The target was a response regulator from Methanocalculus sp.

Target sequence: MTANRIWIVEDEAIIALDLKKRLETRGFVISGISDTGVDAIDKIRKHQPNLILMDITLKGDMDGINAGEIIRSEMMIPIIYLTAYSDEQTLERAMITQPYGYISKPFLEEELFSTITTAIREHSMREMGLTGI

Starting nanobody, numbered sequentially rather than by an antibody scheme: EVQLVESGGGVVQPGGSLRLSCVASRIPLILLQVAWYRQTPGNQRDWLATIRFGGFTNYADSVKGRFTVSRDNAKNTVYLQMNSLRPEDTALYYCRDKLLGYWGQGTLVTVSS

A model of the two together, with the target as the first chain:
């Protein structure tokens, strides 16, 4: 249970708080919430969560994929993107960041929890070299 | 425009098997995260299984051990192998890419008792 600290990057506060509440009910620890990519990068550098839930669409000049690119270039923290709807160009951009998955909005709880749990497990295995067998 | 089209539904006996297909067009499947859902009349759609970027899979508890999701990149197709089918598996089955969000018409699976 040590790898359960989640950072939420979401500019819609109602969605962020809903995610926080649902995840905390299932035993995850929400280390923080950011509403911009710039704040997310700054805070994640300091706090080093086990997984990031990153909305692709964020306020300001930096979208979630741009933030994800920077985070992945500097840190080995798995990213799951949150998405409402996108296009093929956005898919190609997101893949470069090597995300551990995508979750569509509105969320289905079982899908959300299963995706997060398996992503954390898969990342832990890669760090120990077990999935490379 | 990118589309995912379901096929392979039909009528089977309880305990039988079926394989559903989800064919992607106008985008290489390797770029997609595909999930399967089902819906019965008067109910919300239930998530069943996902095959994620990199080929990792995860399943709803209700189908774990009975259903298997897989992909064939050469055919641009995701499959849902359904074994040990039960009457309660009767539903419209949909595949969907998580980023593009398109819902198709679905493919009907009927498990007759």
């Amino acid at each position: 249970m040590t790898a359960n600290r989640i950072w939420i990057v979401e500019d819609e506060a109602i969605i962020a708080l809903d995610l926080k509440k649902r995840l905390e009910t299932r035993g995850f620890v929400i280390s923080g919430i950011s509403d911009t990519g710039v704040d997310a990068i700054d805070k994640i550098r300091k706090h080093q969560p086990n997984l990031i839930l990153m909305d692709i669409t964020l306020k300001g000049d930096m979208d979630g994929i741009n933030a994800g690119e920077i985070i992945r270039s500097e840190m080995m923290i798995p990213i799951i993107y949150l998405t409402a709807y996108s296009d093929e160009q956005t898919l190609e951009r997101a893949m470069i960041t090597q995300p551990y998955g995508y979750i569509s909005k509105p969320f289905l709880e079982e899908e959300l929890f299963s995706t997060i749990t398996t992503a954390i497990r898969e990342h832990s295995m890669r760090e120990m070299g077990l999935t490379g067998i | 425009e990118v589309q995912l089209v379901e096929s392979g539904g039909g009528v089977v006996q309880p305990g039988g098997s079926l394989r559903l297909s989800c064919v992607a067009s106008r985008i290489p499947l390797i770029l997609l995260q595909v999930a399967w859902y089902r819906q019965t009349p008067g109910n919300q759609r239930d998530w069943l299984a996902t095959i994620r970027f990199g080929g990792f899979t995860n399943y709803a508890d209700s189908v774990k051990g009975r259903f298997t999701v897989s992909r064939d990149n050469a055919k641009n197709t995701v499959y849902l192998q359904m074994n040990s089918l039960r009457p309660e598996d009767t539903a419209l089955y949909y595949c969907r890419d998580k980023l593009l969000g398109y819902w198709g018409q679905g493919t009907l699976v009927t498990v007759s008792s």

All structures and outcomes described here were computed and remain unverified by measurement.

Trial 1, F56E, was flagged as probably binding far more loosely than the starting design. In the binder's CDR2, F56 had rested against target E122 and R126, and with glutamate there the binder could not be placed reliably. The edit likely removed useful aromatic packing while bringing a negative charge near target E122.

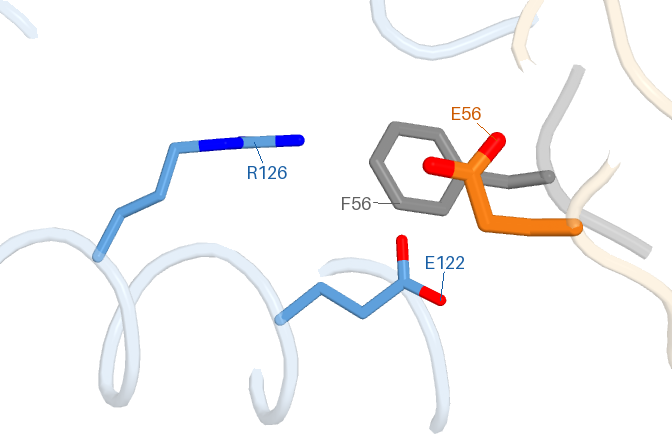
F56E is shown with the old side chain in gray, the new one in orange and target E122 and R126 in blue. Dashes in these pictures mark polar contacts in a single prediction; the text counts only contacts that most of the models share.

In trial 2, variant N58V behaved in the prediction as a severely compromised binder. N58, in CDR2, had formed a hydrogen bond with target S114 and packed against target T118. The variant had no dependable binding mode, perhaps because valine's branched, nonpolar side chain suited these hydroxyl-bearing neighbors poorly.

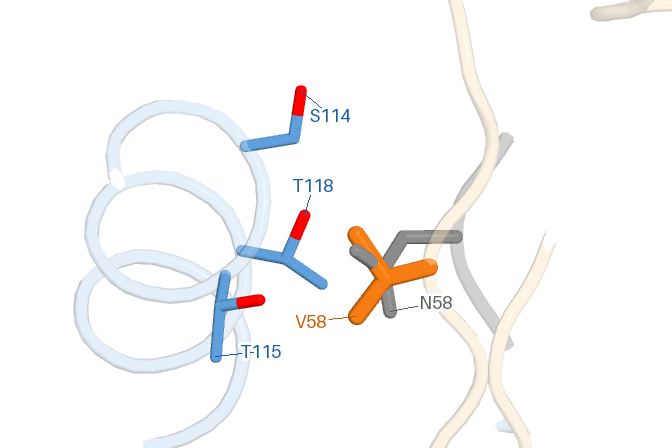
N58V is shown with target S114, T115 and T118.

With R26E in trial 3, the predicted affinity stayed about where it was, and the edit was not kept. Neither arginine nor glutamate at this CDR1 position made lasting contact with the target, which probably explained why reversing the charge mattered so little.

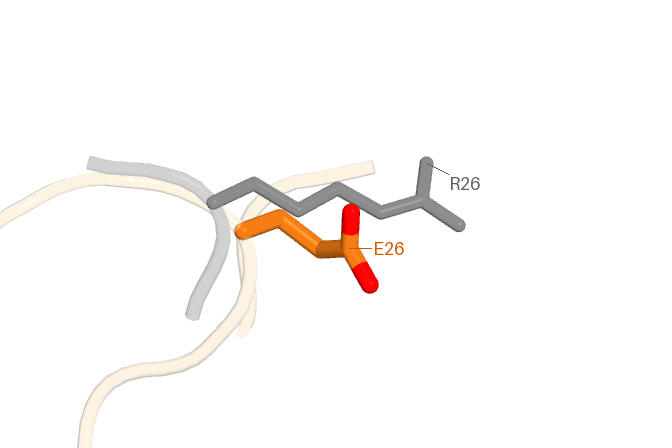
R26E is shown with no target residue near enough to draw.

In the N58S variant of trial 4, the binder's modelled hold on the target was much weaker. No reliable arrangement of the complex emerged. Serine can form hydrogen bonds, but it may have been too short to reproduce asparagine's contacts with target S114 and T118.

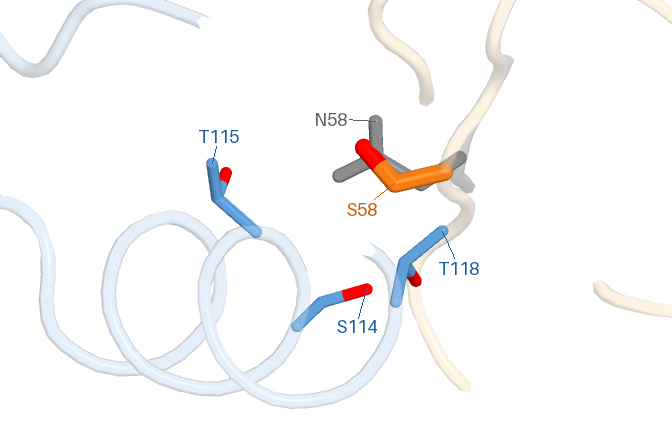
N58S is shown beside target S114, T115 and T118.

Trial 5, N58Q, came out as probably looser than the starting design, still the best design so far. The longer amide hydrogen-bonded to target S114 and T115 and packed against both and T118. Nearby contacts shifted, however: binder R52 traded its hydrogen bond to target T118 for packing, and binder F56 exchanged target R126 for M125. Binder L31 also lost target M95. Accommodating the extra length may have cost more than the new contacts returned.

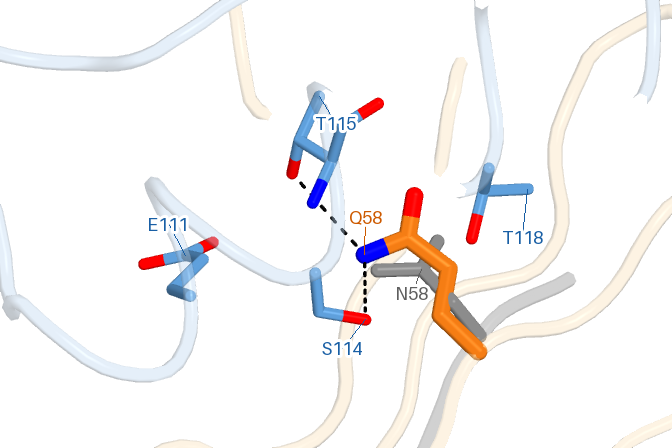
N58Q is shown with target E111, S114, T115 and T118.

In trial 6, variant L99E was predicted to be a greatly impaired binder. L99, in CDR3, had nestled against target T83, L91 and Y102, its backbone hydrogen-bonded to that of target S86. With glutamate the binder found no convincing position, likely because burying a charge in this largely nonpolar pocket was costly.

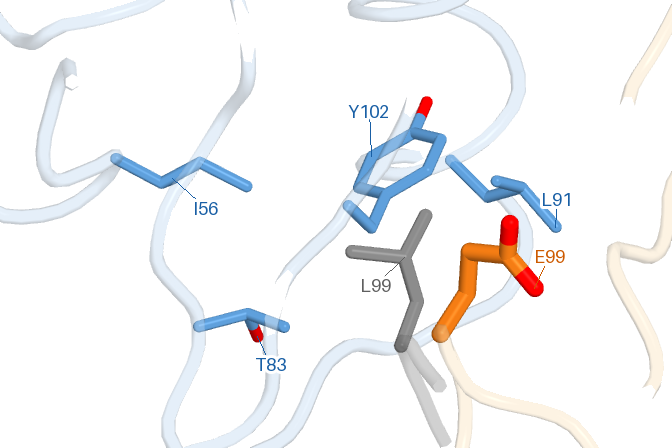
L99E is shown among target I56, T83, L91 and Y102.

With L99F in trial 7, the predicted affinity rose, and this variant became the best design so far. Phenylalanine preserved the backbone bond to target S86 and the packing against L91 and Y102, gave up T83, and added packing against I56, S86 and T90. Binder L100 also gained contact with target E88. The larger hydrophobic side chain appeared to fill the pocket more completely.

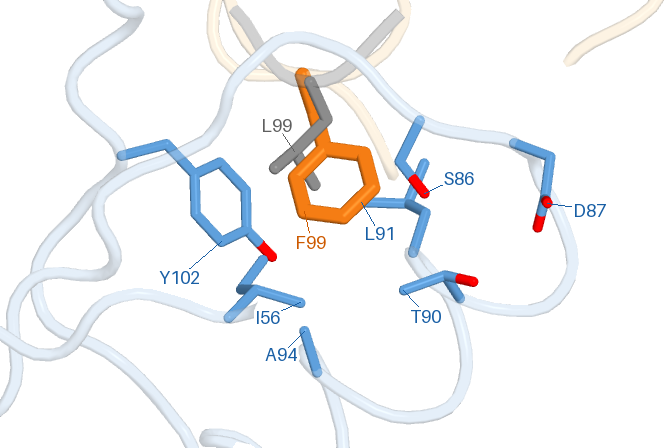
L99F is shown among target I56, S86, T90, L91 and Y102.

In the F99D variant of trial 8, the computed hold on the target was far weaker than in the best design so far. The ring that had lain against target I56, L91 and Y102 was gone, and the complex could not be modelled with confidence. As with glutamate, the pocket seemed to reject a carboxylate.

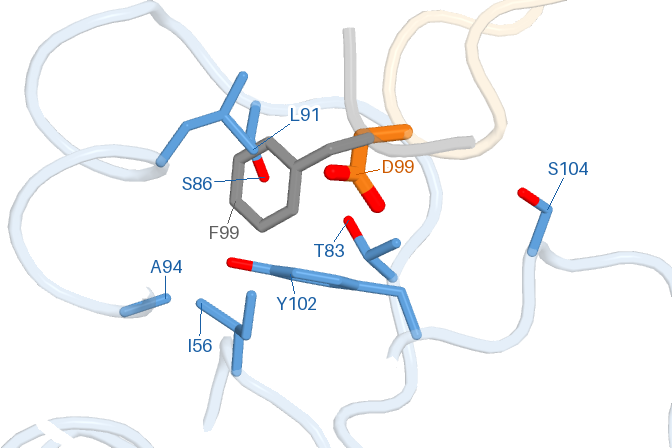
F99D is shown with target I56, S86, L91 and Y102.

Trial 9, R52K, was flagged as probably looser than the best design so far. In CDR2, R52 had formed hydrogen bonds to target T118 and the backbone of target Y100, plus a salt bridge with E122. Lysine kept the Y100 and E122 interactions but not the T118 bond. Binder F56 also lost target R126, and binder N58 lost a hydrogen bond to target T115. Conserving the charge was apparently not enough to replace arginine's broad, flat end group.

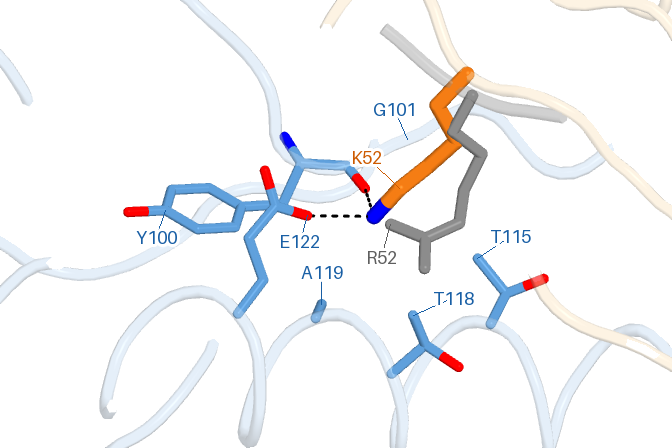
R52K is shown with target Y100, T115, T118 and E122.

In trial 10, variant N58G behaved as a compromised binder in the prediction. In the best design so far, N58 hydrogen-bonded to target S114 and T115 and packed against S114 and T118, whereas glycine only grazed S114. Binder F56 lost target R126, and binder R96 lost target Y85. The result again suggested a specific fit for asparagine, although the contacts did not explain why glycine cost less than serine or valine had.

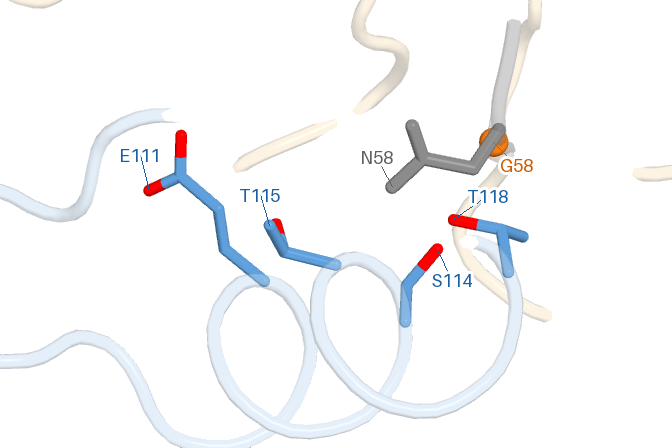
N58G is shown beside target E111, S114, T115 and T118.

With F99Y in trial 11, the expected affinity fell sharply. Tyrosine occupied the same pocket and hydrogen-bonded to target S86 and the backbone of L91, but the backbone-to-backbone bond with S86 was no longer seen. Binder L100 also came away from target E88 and L91. Making room for the hydroxyl may have displaced the loop, outweighing the new polar contacts.

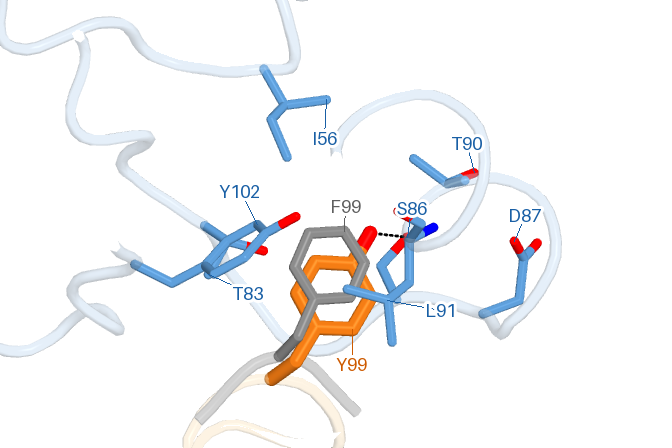
F99Y is shown among target I56, T83, S86, L91 and Y102.

In the R52F variant of trial 12, the binder's predicted hold was stronger, and the edit was carried forward with L99F. Arginine's hydrogen bonds and its salt bridge with target E122 gave way to packing against target G101 and T115. Binder F53 gained target G101 and binder F56 exchanged target R126 for T118, while binder N58 lost contacts with target T115 and T118. A flat ring may have fitted the surface at the glycine well, without the cost of stripping water from a charged group.

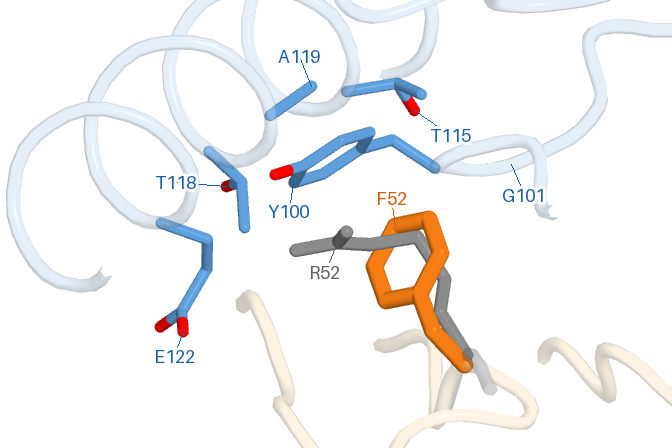
R52F is shown with target Y100, G101, T115, T118 and E122.

Trial 13, Y59A, was probably indistinguishable in binding from the best design so far and was not kept. Both tyrosine and alanine at this CDR2 position merely brushed target S114, so the ring appeared to add little to the interface.

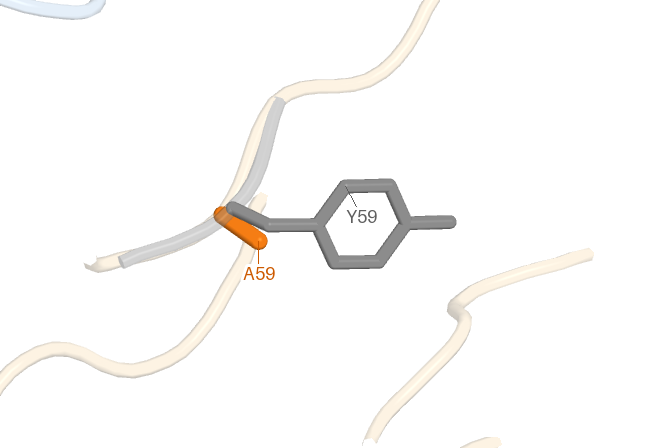
Y59A is shown without target residues, none being close enough to draw.

In trial 14, variant F53M was modelled as an improved binder and became the best design so far. In CDR2, F53 had touched target M95, P99, Y100, G101 and Y102, whereas methionine packed only against Y102. Binder L31, in CDR1, gained contact with target M95. The smaller footprint did not itself explain the gain, though a flexible side chain may have eased crowding beside binder F52.

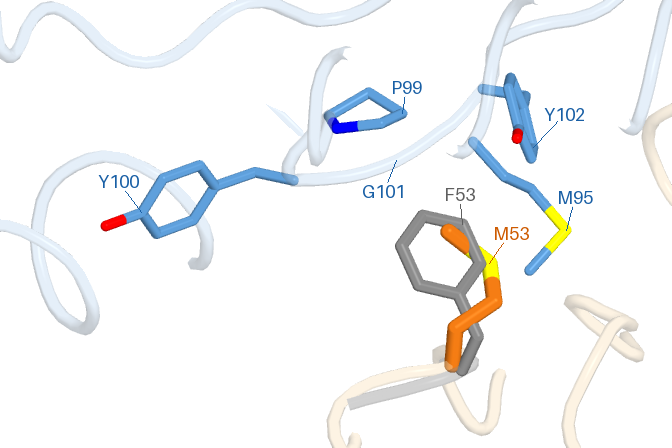
F53M is shown with target M95, P99, Y100, G101 and Y102.

With F56R in trial 15, the computed affinity fell steeply. F56 had packed against target Y100, T118 and E122. Arginine retained only T118 and lay near the like charge of target R121, and a new hydrogen bond from binder N58 to target T118 did not compensate. Since glutamate had also fared badly, the position seemed to need neutral packing surface rather than either charge.

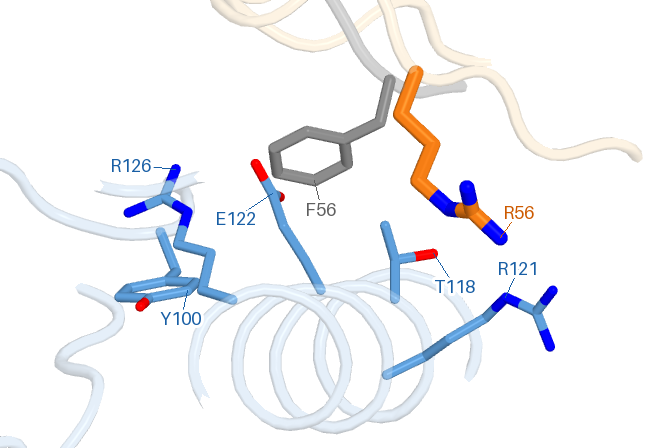
F56R is shown beside target Y100, T118, R121 and E122.

In the L100Y variant of trial 16, the predicted hold on the target was much weaker. Binder L100, in CDR3, had lain against target D87, E88 and L91. Tyrosine kept those contacts and added target S86, but binder F99 lost its backbone bond to S86, and binder R96 lost its hydrogen bond and packing with target Y85. The bulkier ring probably pushed CDR3 out of its favored position.

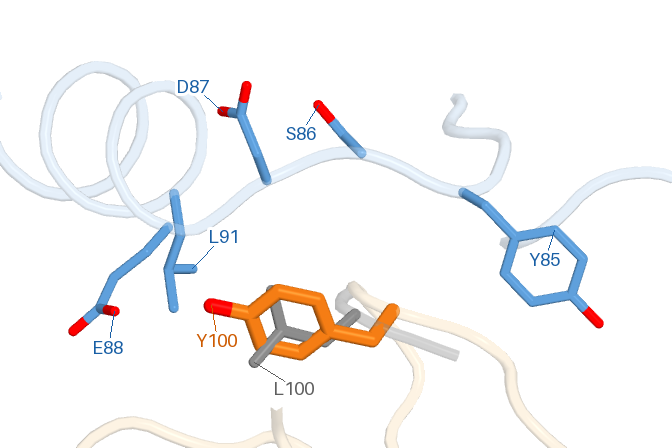
L100Y is shown with target Y85, S86, D87, E88 and L91.

The best design overall combined R52F, F53M and L99F. It was predicted to bind far better than the starting design, and its interface was modelled with confidence.

Final sequence: EVQLVESGGGVVQPGGSLRLSCVASRIPLILLQVAWYRQTPGNQRDWLATIFMGGFTNYADSVKGRFTVSRDNAKNTVYLQMNSLRPEDTALYYCRDKFLGYWGQGTLVTVSS

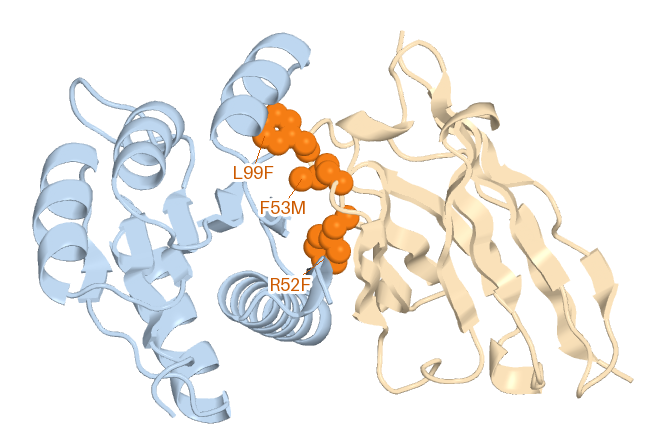
The final complex is shown with the target in pale blue, the binder in pale orange and the side chains that differ from the start as orange spheres.

Taken together, the predictions favored hydrophobic side chains of well-matched size in CDR3 and CDR2, supported by specific hydrogen bonds. In CDR3, they favored phenylalanine at binder position 99, in the pocket lined by target I56, T90, L91, A94 and Y102, with its backbone bonded to S86, and leucine over tyrosine at binder position 100. In CDR2, they favored phenylalanine at 52 against target G101 and T115, methionine at 53 against target Y102, phenylalanine at 56 against target Y100, T118 and E122, and asparagine at 58 bonded to target S114.

Untested residues completed the modelled interface: binder L31 met target M95, Q33 bonded to the backbone of target Y102, R96 engaged target Y85, and K98 formed a salt bridge with target E111, while framework Y37, W47 and D61 covered target L108, E110, E111 and S114. The edits at binder positions 26 and 59 made little difference. The predictions disfavored acidic residues or tyrosine at 99, either charge at 56, lysine at 52, every replacement tried at 58, and added bulk that won local contacts at the expense of neighboring ones.